The target was an EfeO-type cupredoxin-like domain-containing protein from Rheinheimera.

Target sequence: MSLALPVLAEPALFELQIKDHLFHPSVLYVPAGEKIKLQVLNQDPSPEEFESFSLNREKVILGNGKATLFIGPLQPGRYHFFGEYNPDSAQGVLIALPEAQWQQRRADNAN

Starting minibinder sequence: QPPPSPEELRRAFFVFLLVQTIFGEGGASESALRQLRALVRRLSPEERRLLVEMLRNPELYYEYRRERAEEQQQ

Nothing here was measured at the bench: the structures and outcomes alike are computed predictions.

For Leu17Ala/Gln35Leu/Arg65Lys, predicted binding was far lower than for the starting design, which remained the baseline. Binder Leu17 had rested against target Glu49, Glu58 and Val60, binder Gln35 had hydrogen-bonded to the backbone of target Gly63, and binder Arg65 had formed salt bridges with target Glu51 and Glu58. Alanine offers less packing surface, leucine's side chain cannot hydrogen-bond, and lysine lacks arginine's broad charged tip. The variant could not be placed reliably, and no single edit could be blamed.

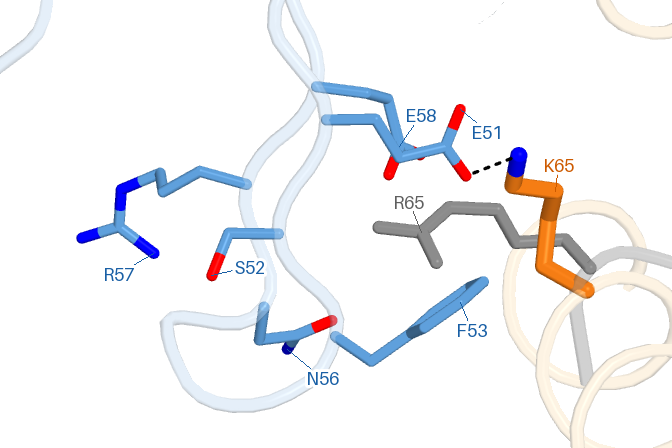
Arg65Lys near target Glu51, Phe53 and Glu58, with the old side chain gray, the new one orange and target residues blue. These views use one predicted model apiece and draw its polar contacts as dashes; the text follows the consensus of the predictions, so the two can differ.

The Arg10Glu variant was predicted to bind far less strongly and was dropped. In the binder's first helix, Arg10 had lain against target Glu84 and Pro87; with glutamate, no dependable binding arrangement emerged. A negative charge beside target Glu84 was probably repelled.

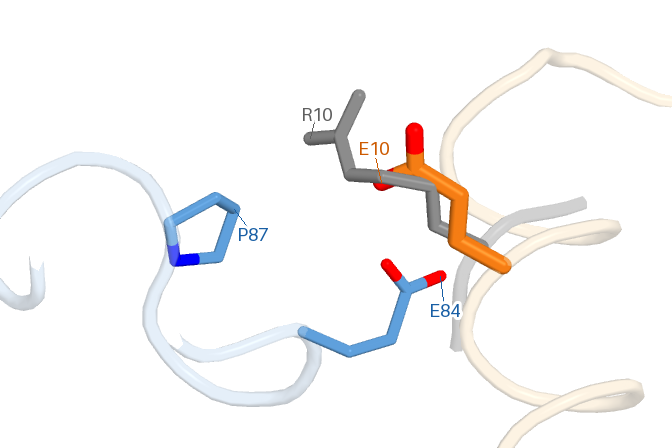
Arg10Glu beside target Glu84 and Pro87.

The model indicated that Leu17Met/Ala32Glu/Ala69Ser weakened the interface, so the baseline stood. Binder Met17 only grazed target Glu49 and Val60, and binder Tyr64 lost its hydrogen bond to target Glu84. The new glutamate and serine kept the alanines' contacts with target Leu62 and Phe53, respectively, but may have been too polar for those hydrophobic partners.

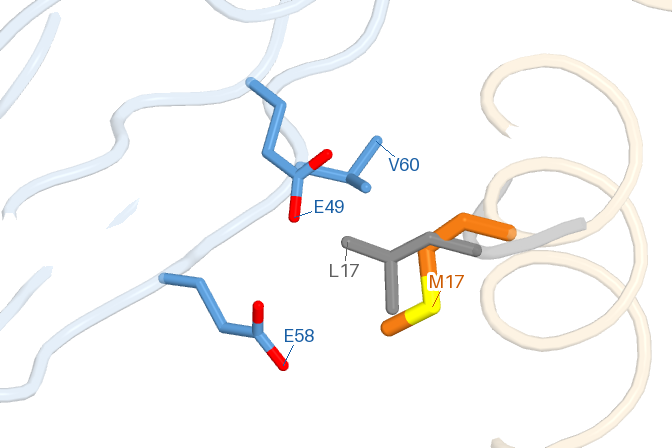
Leu17Met with target Glu49, Glu58 and Val60.

Binding was modelled for Gly27Gln/Leu39Val/Ala69Lys, which helped, and this variant became the baseline. In a binder loop, Gln27 reached target Leu62, where glycine had made no lasting contact. In the binder's second helix, Val39 stayed against target Pro47 and Tyr85, while in its fourth, Lys69 kept touching target Phe53 and added a hydrogen bond to target Asn56. The longer reach of glutamine and lysine plausibly contributed, though no edit was tested alone.

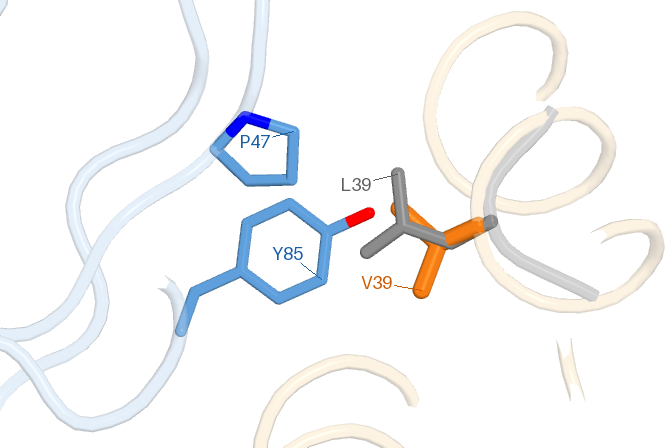
Leu39Val beside target Pro47 and Tyr85.

For Leu18Ile/Ala32Met/Gln72Met, computed binding was much lower, and the edits were discarded. The new side chains still met target Pro47, Leu62 and Phe53, respectively. Elsewhere, however, binder Glu25 lost its salt bridge to target Lys59, and binder Arg65 came away from target Phe53. Changes in side-chain shape may have shifted how the whole binder sat.

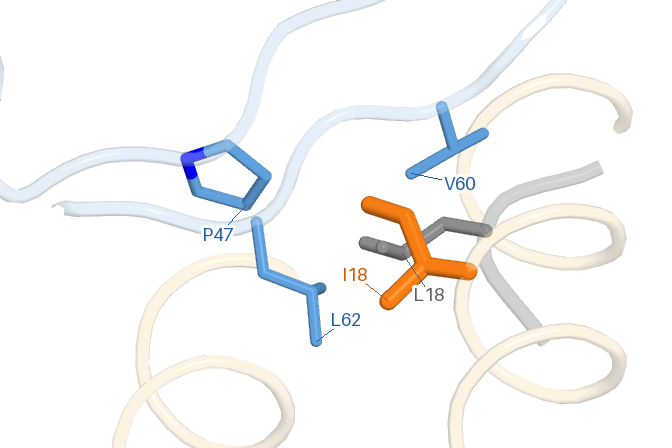
Leu18Ile with target Pro47, Val60 and Leu62.

The Ile22Val/Arg65Gln/Lys69Gly variant was expected to bind less strongly and was not kept. Every edit shortened a side chain. Binder Val22 scarcely reached target Leu62, and binder Gln65 replaced the salt bridges to target Glu51 and Glu58 with a hydrogen bond to Glu51. Binder Gly69 lost the bond to target Asn56 and only brushed target Phe53; glycine also tends to destabilize helices.

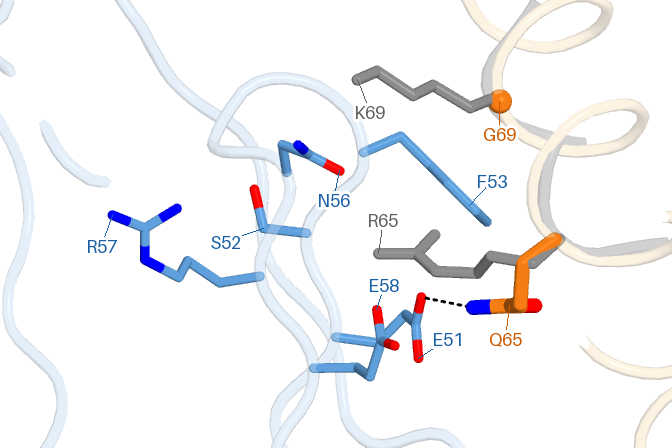
Arg65Gln/Lys69Gly near target Glu51, Phe53, Asn56 and Glu58.

According to the model, Arg10Val/Arg11Phe/Gln35Tyr greatly weakened the interface, and the baseline was retained. The binder lost Arg10, which had contacted target Glu84 and Pro87, and Arg11, which had only skimmed target Tyr85. A bulky ring replaced the amide that had bonded to target Gly63. Lost positive charge or crowding could have mattered, but the variant's placement was too uncertain to tell.

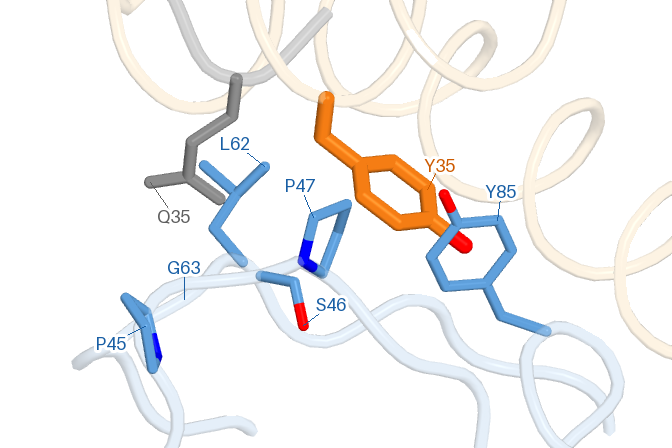
Gln35Tyr, with the variant laid onto the earlier design's pose, near target Pro47, Leu62 and Gly63.

Binding was computed for Glu70Arg, which neither helped nor hurt appreciably and was not adopted. Neither side chain at this fourth-helix position engaged the target consistently, which probably explains why a charge reversal was tolerated.

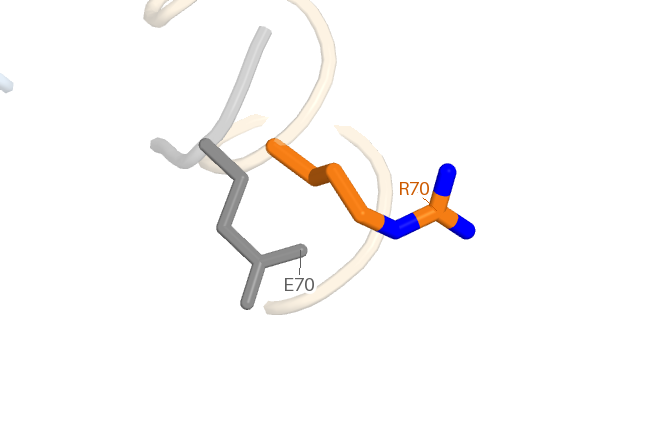
Glu70Arg, with no target residue close enough to draw.

For Leu18Tyr, predicted binding was far lower, so leucine stayed. From the binder's first helix, Leu18 had touched target Pro47. Tyrosine also reached target Val60 and Leu62, but binder Ile22 lost its own contact with that leucine. The ring seemingly displaced a neighbor, a reminder that touching more of the target need not mean fitting it better.

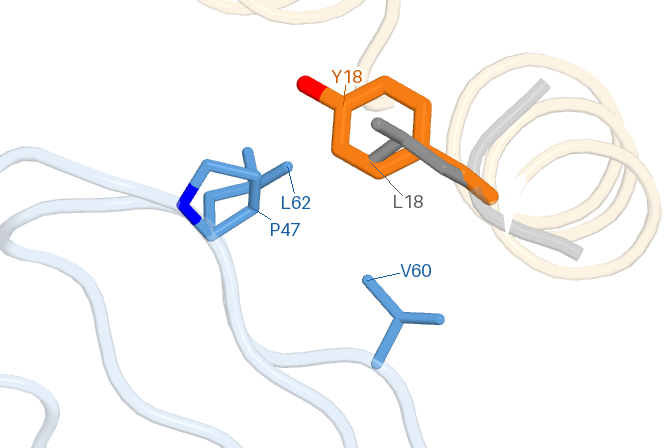
Leu18Tyr among target Pro47, Val60 and Leu62.

The Leu17Arg variant was predicted to bind more strongly and became the baseline. In the binder's first helix, leucine had faced a mixed target patch of acidic Glu49 and Glu58 and hydrophobic Val60. Arginine kept the valine contact and formed a salt bridge with target Glu49, although binder Tyr61 lost its hydrogen bond to target Glu58. A long, flexible side chain, here with a charged tip, may have suited this patch better than branched leucine.

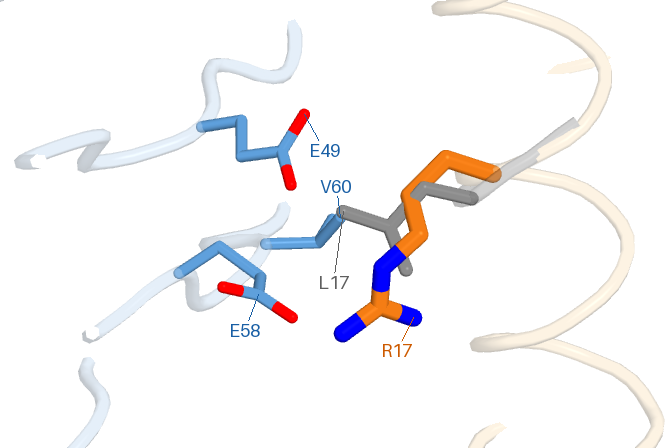
Leu17Arg with target Glu49, Glu58 and Val60.

In the model, Arg68Met left the interface about as strong, and it was not carried forward. Binder Arg68 had leaned on target Phe53 and paired with target Glu84, whereas methionine found no steady partner. Binder Arg10 and Lys69 also lost their respective contacts with target Pro87 and Phe53. New salt bridges from binder Arg17 to target Glu51 and Glu58 may have compensated.

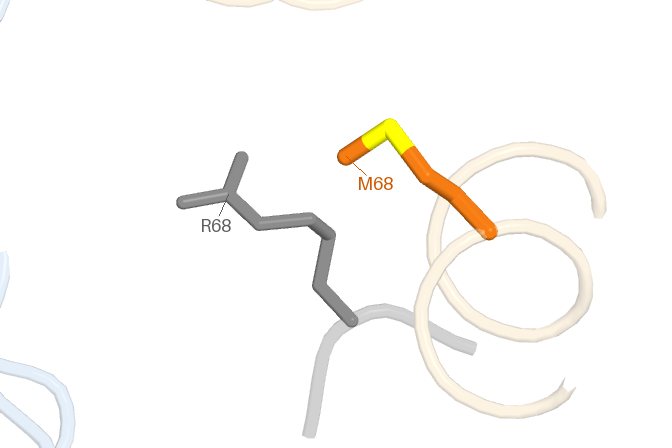
Arg68Met, with the old binder laid onto the new pose and no target residue close enough to draw.

Binding was modelled for Phe14Met/Leu18Pro/Arg68His, which hurt severely and was rejected. Binder Phe14 had spread across target Pro47, Glu48, Glu49, Glu84 and Tyr85, and binder Leu18 had shared that proline. Removing the ring and putting proline within the same helix plausibly disrupted this patch, while histidine was unlikely to preserve the salt bridge to target Glu84. No trustworthy complex emerged to distinguish these explanations.

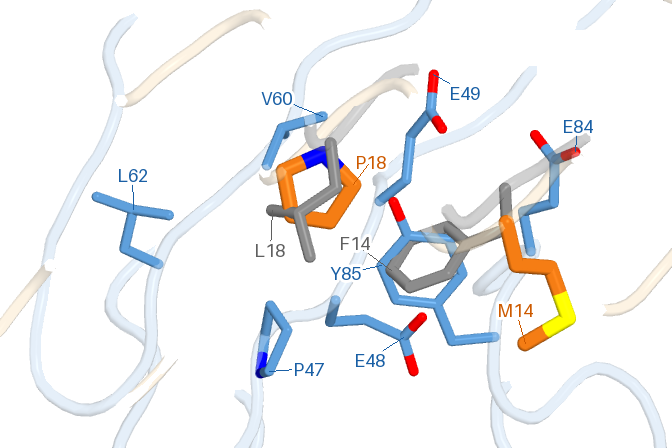
Phe14Met/Leu18Pro near target Pro47, Glu49, Val60, Glu84 and Tyr85.

For Val19Thr/Glu46Arg/Arg68Met, predicted binding held roughly steady, and the baseline was unchanged. Binder positions 19 and 46 had no persistent target contact before or after. Methionine again gave up target Phe53 and Glu84, and binder Lys69 slipped off that ring. Meanwhile, binder Arg10 and Arg17 gained salt bridges to target Glu84 and Glu58, respectively, again suggesting compensation.

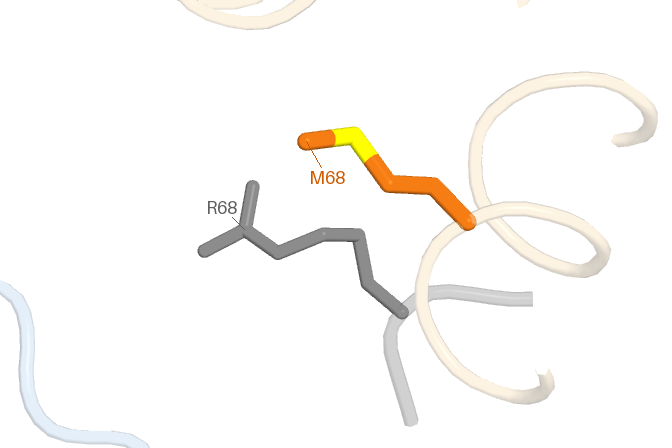
Arg68Met, shown with the old binder laid onto the new pose and no target residue within drawing range.

The Arg17Met variant was expected to bind about as strongly, and arginine was retained. Methionine lay against target Glu49 without the salt bridge or the contact with target Val60, while binder Tyr61 regained its hydrogen bond to target Glu58. Positive charge therefore seemed optional here, and methionine may not have caused the earlier setback with Leu17Met/Ala32Glu/Ala69Ser.

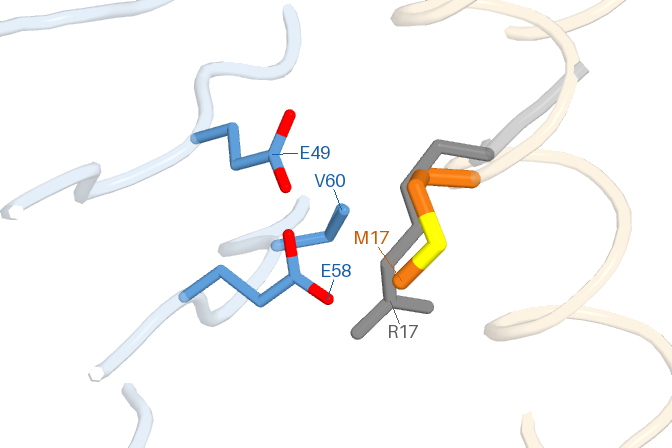
Arg17Met with target Glu49, Glu58 and Val60.

The model indicated that Val39Leu/Glu46Ala/Gln72Met weakened the interface, and it was set aside. Binder Leu39 still met target Pro47 and Tyr85, binder Met72 still met target Phe53, and the alanine stayed out of contact. Yet binder Ile22 and Gln27 left target Leu62, and binder Glu25 parted from target Lys59. The larger leucine may have nudged that region away, though Gln72Met had also accompanied the loss of this salt bridge before.

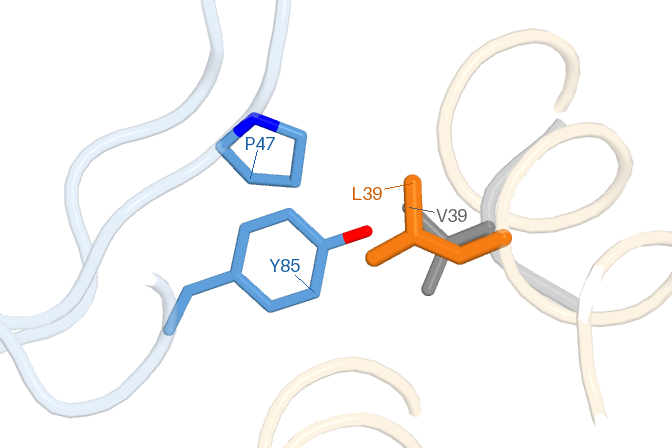
Val39Leu beside target Pro47 and Tyr85.

Binding was computed for Glu25Gln/Arg65Glu/Gln72Lys, which hurt, leaving the baseline in place. Neutral Gln25 in the binder's loop lost the salt bridge to target Lys59. Binder Glu65 gave up the bridges to target Glu51 and Glu58 and put a like charge beside the latter, while binder Arg68 switched from target Glu84 to Glu51. Binder Lys72 still touched target Phe53, so poorer charge matching at the other edited sites seemed the likelier cause.

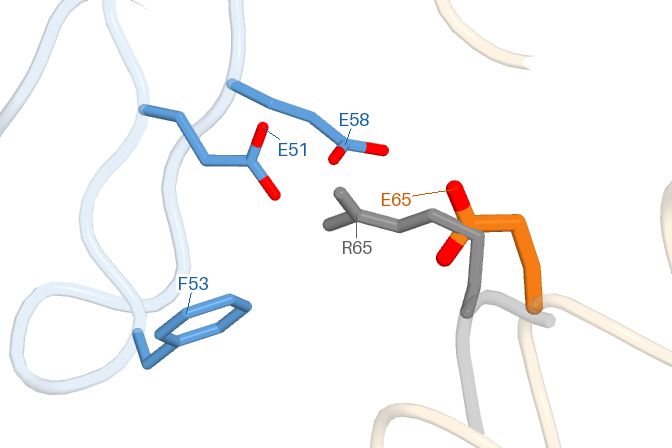
Arg65Glu near target Glu51, Phe53 and Glu58.

For Leu18Ala/Gln35Met/Val39Arg, predicted binding fell sharply, and the variant was dropped. All the original side chains had gathered around target Pro47. The edits removed hydrophobic bulk, took away the amide that bonded to target Gly63, and introduced a large charged group near target Tyr85. Any of these might explain why the binder found no convincing position.

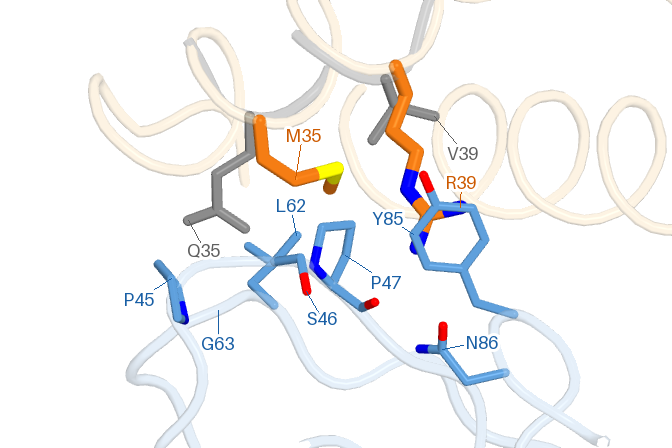
Gln35Met/Val39Arg, with the variant laid onto the earlier design's pose, near target Pro47, Gly63 and Tyr85.

The Pro4Leu/Val15Ala/Leu33Ile variant was predicted to bind more strongly and became the baseline. These positions, in a binder loop and the first and second helices, made no sustained target contact before or after. Elsewhere, binder Arg17 gained packing and a salt bridge with target Glu58, and binder Tyr61 recovered its hydrogen bond to the same residue. The effect was presumably indirect, and the contacts did not reveal how it arose.

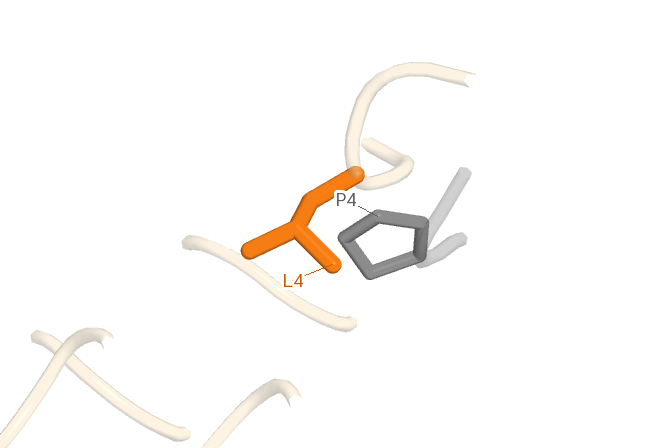
Pro4Leu, with no target residue close enough to draw.

That variant was the best overall. It carried Pro4Leu/Val15Ala/Leu17Arg/Gly27Gln/Leu33Ile/Leu39Val/Ala69Lys, had a confidently modelled interface, and was predicted to bind far better than the starting design.

Final sequence: QPPLSPEELRRAFFAFRLVQTIFGEGQASESAIRQLRAVVRRLSPEERRLLVEMLRNPELYYEYRRERKEEQQQ

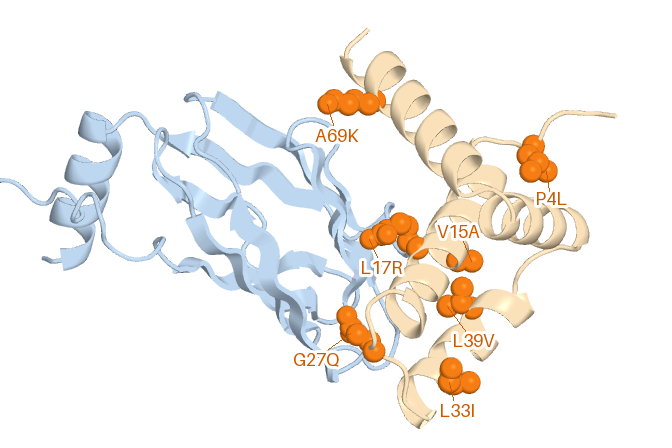
The whole final complex, with the target pale blue, the binder pale orange and side chains that differ from the start as orange spheres.

The predictions favored a binder that met the target's glutamates with long, mostly positive side chains: Arg10 near target Glu84, Arg65 at target Glu51 and Glu58, and Arg17 at target Glu49 and Glu58, although methionine served about as well at position 17. Binder Arg68 was replaceable. The preferred design also paired binder Glu25 with target Lys59 and kept hydrogen bonds from binder Gln35 to the target Gly63 backbone and from binder Tyr61 to target Glu58.

Around target Pro47 and Tyr85, the predictions favored a close hydrophobic fit from the binder's aromatic Phe14, medium-sized Leu18 and compact Val39. Binder Ile22 and Gln27 covered target Leu62, while binder Lys69 and Gln72 lay against target Phe53. Many of these preferences rested on combined edits and remained tentative. The clearest things to avoid, each tested alone, were a negative charge at binder position 10 and a bulky ring at 18. Every variant that replaced binder Leu18, Gln35 or Arg65 was also predicted to bind less well.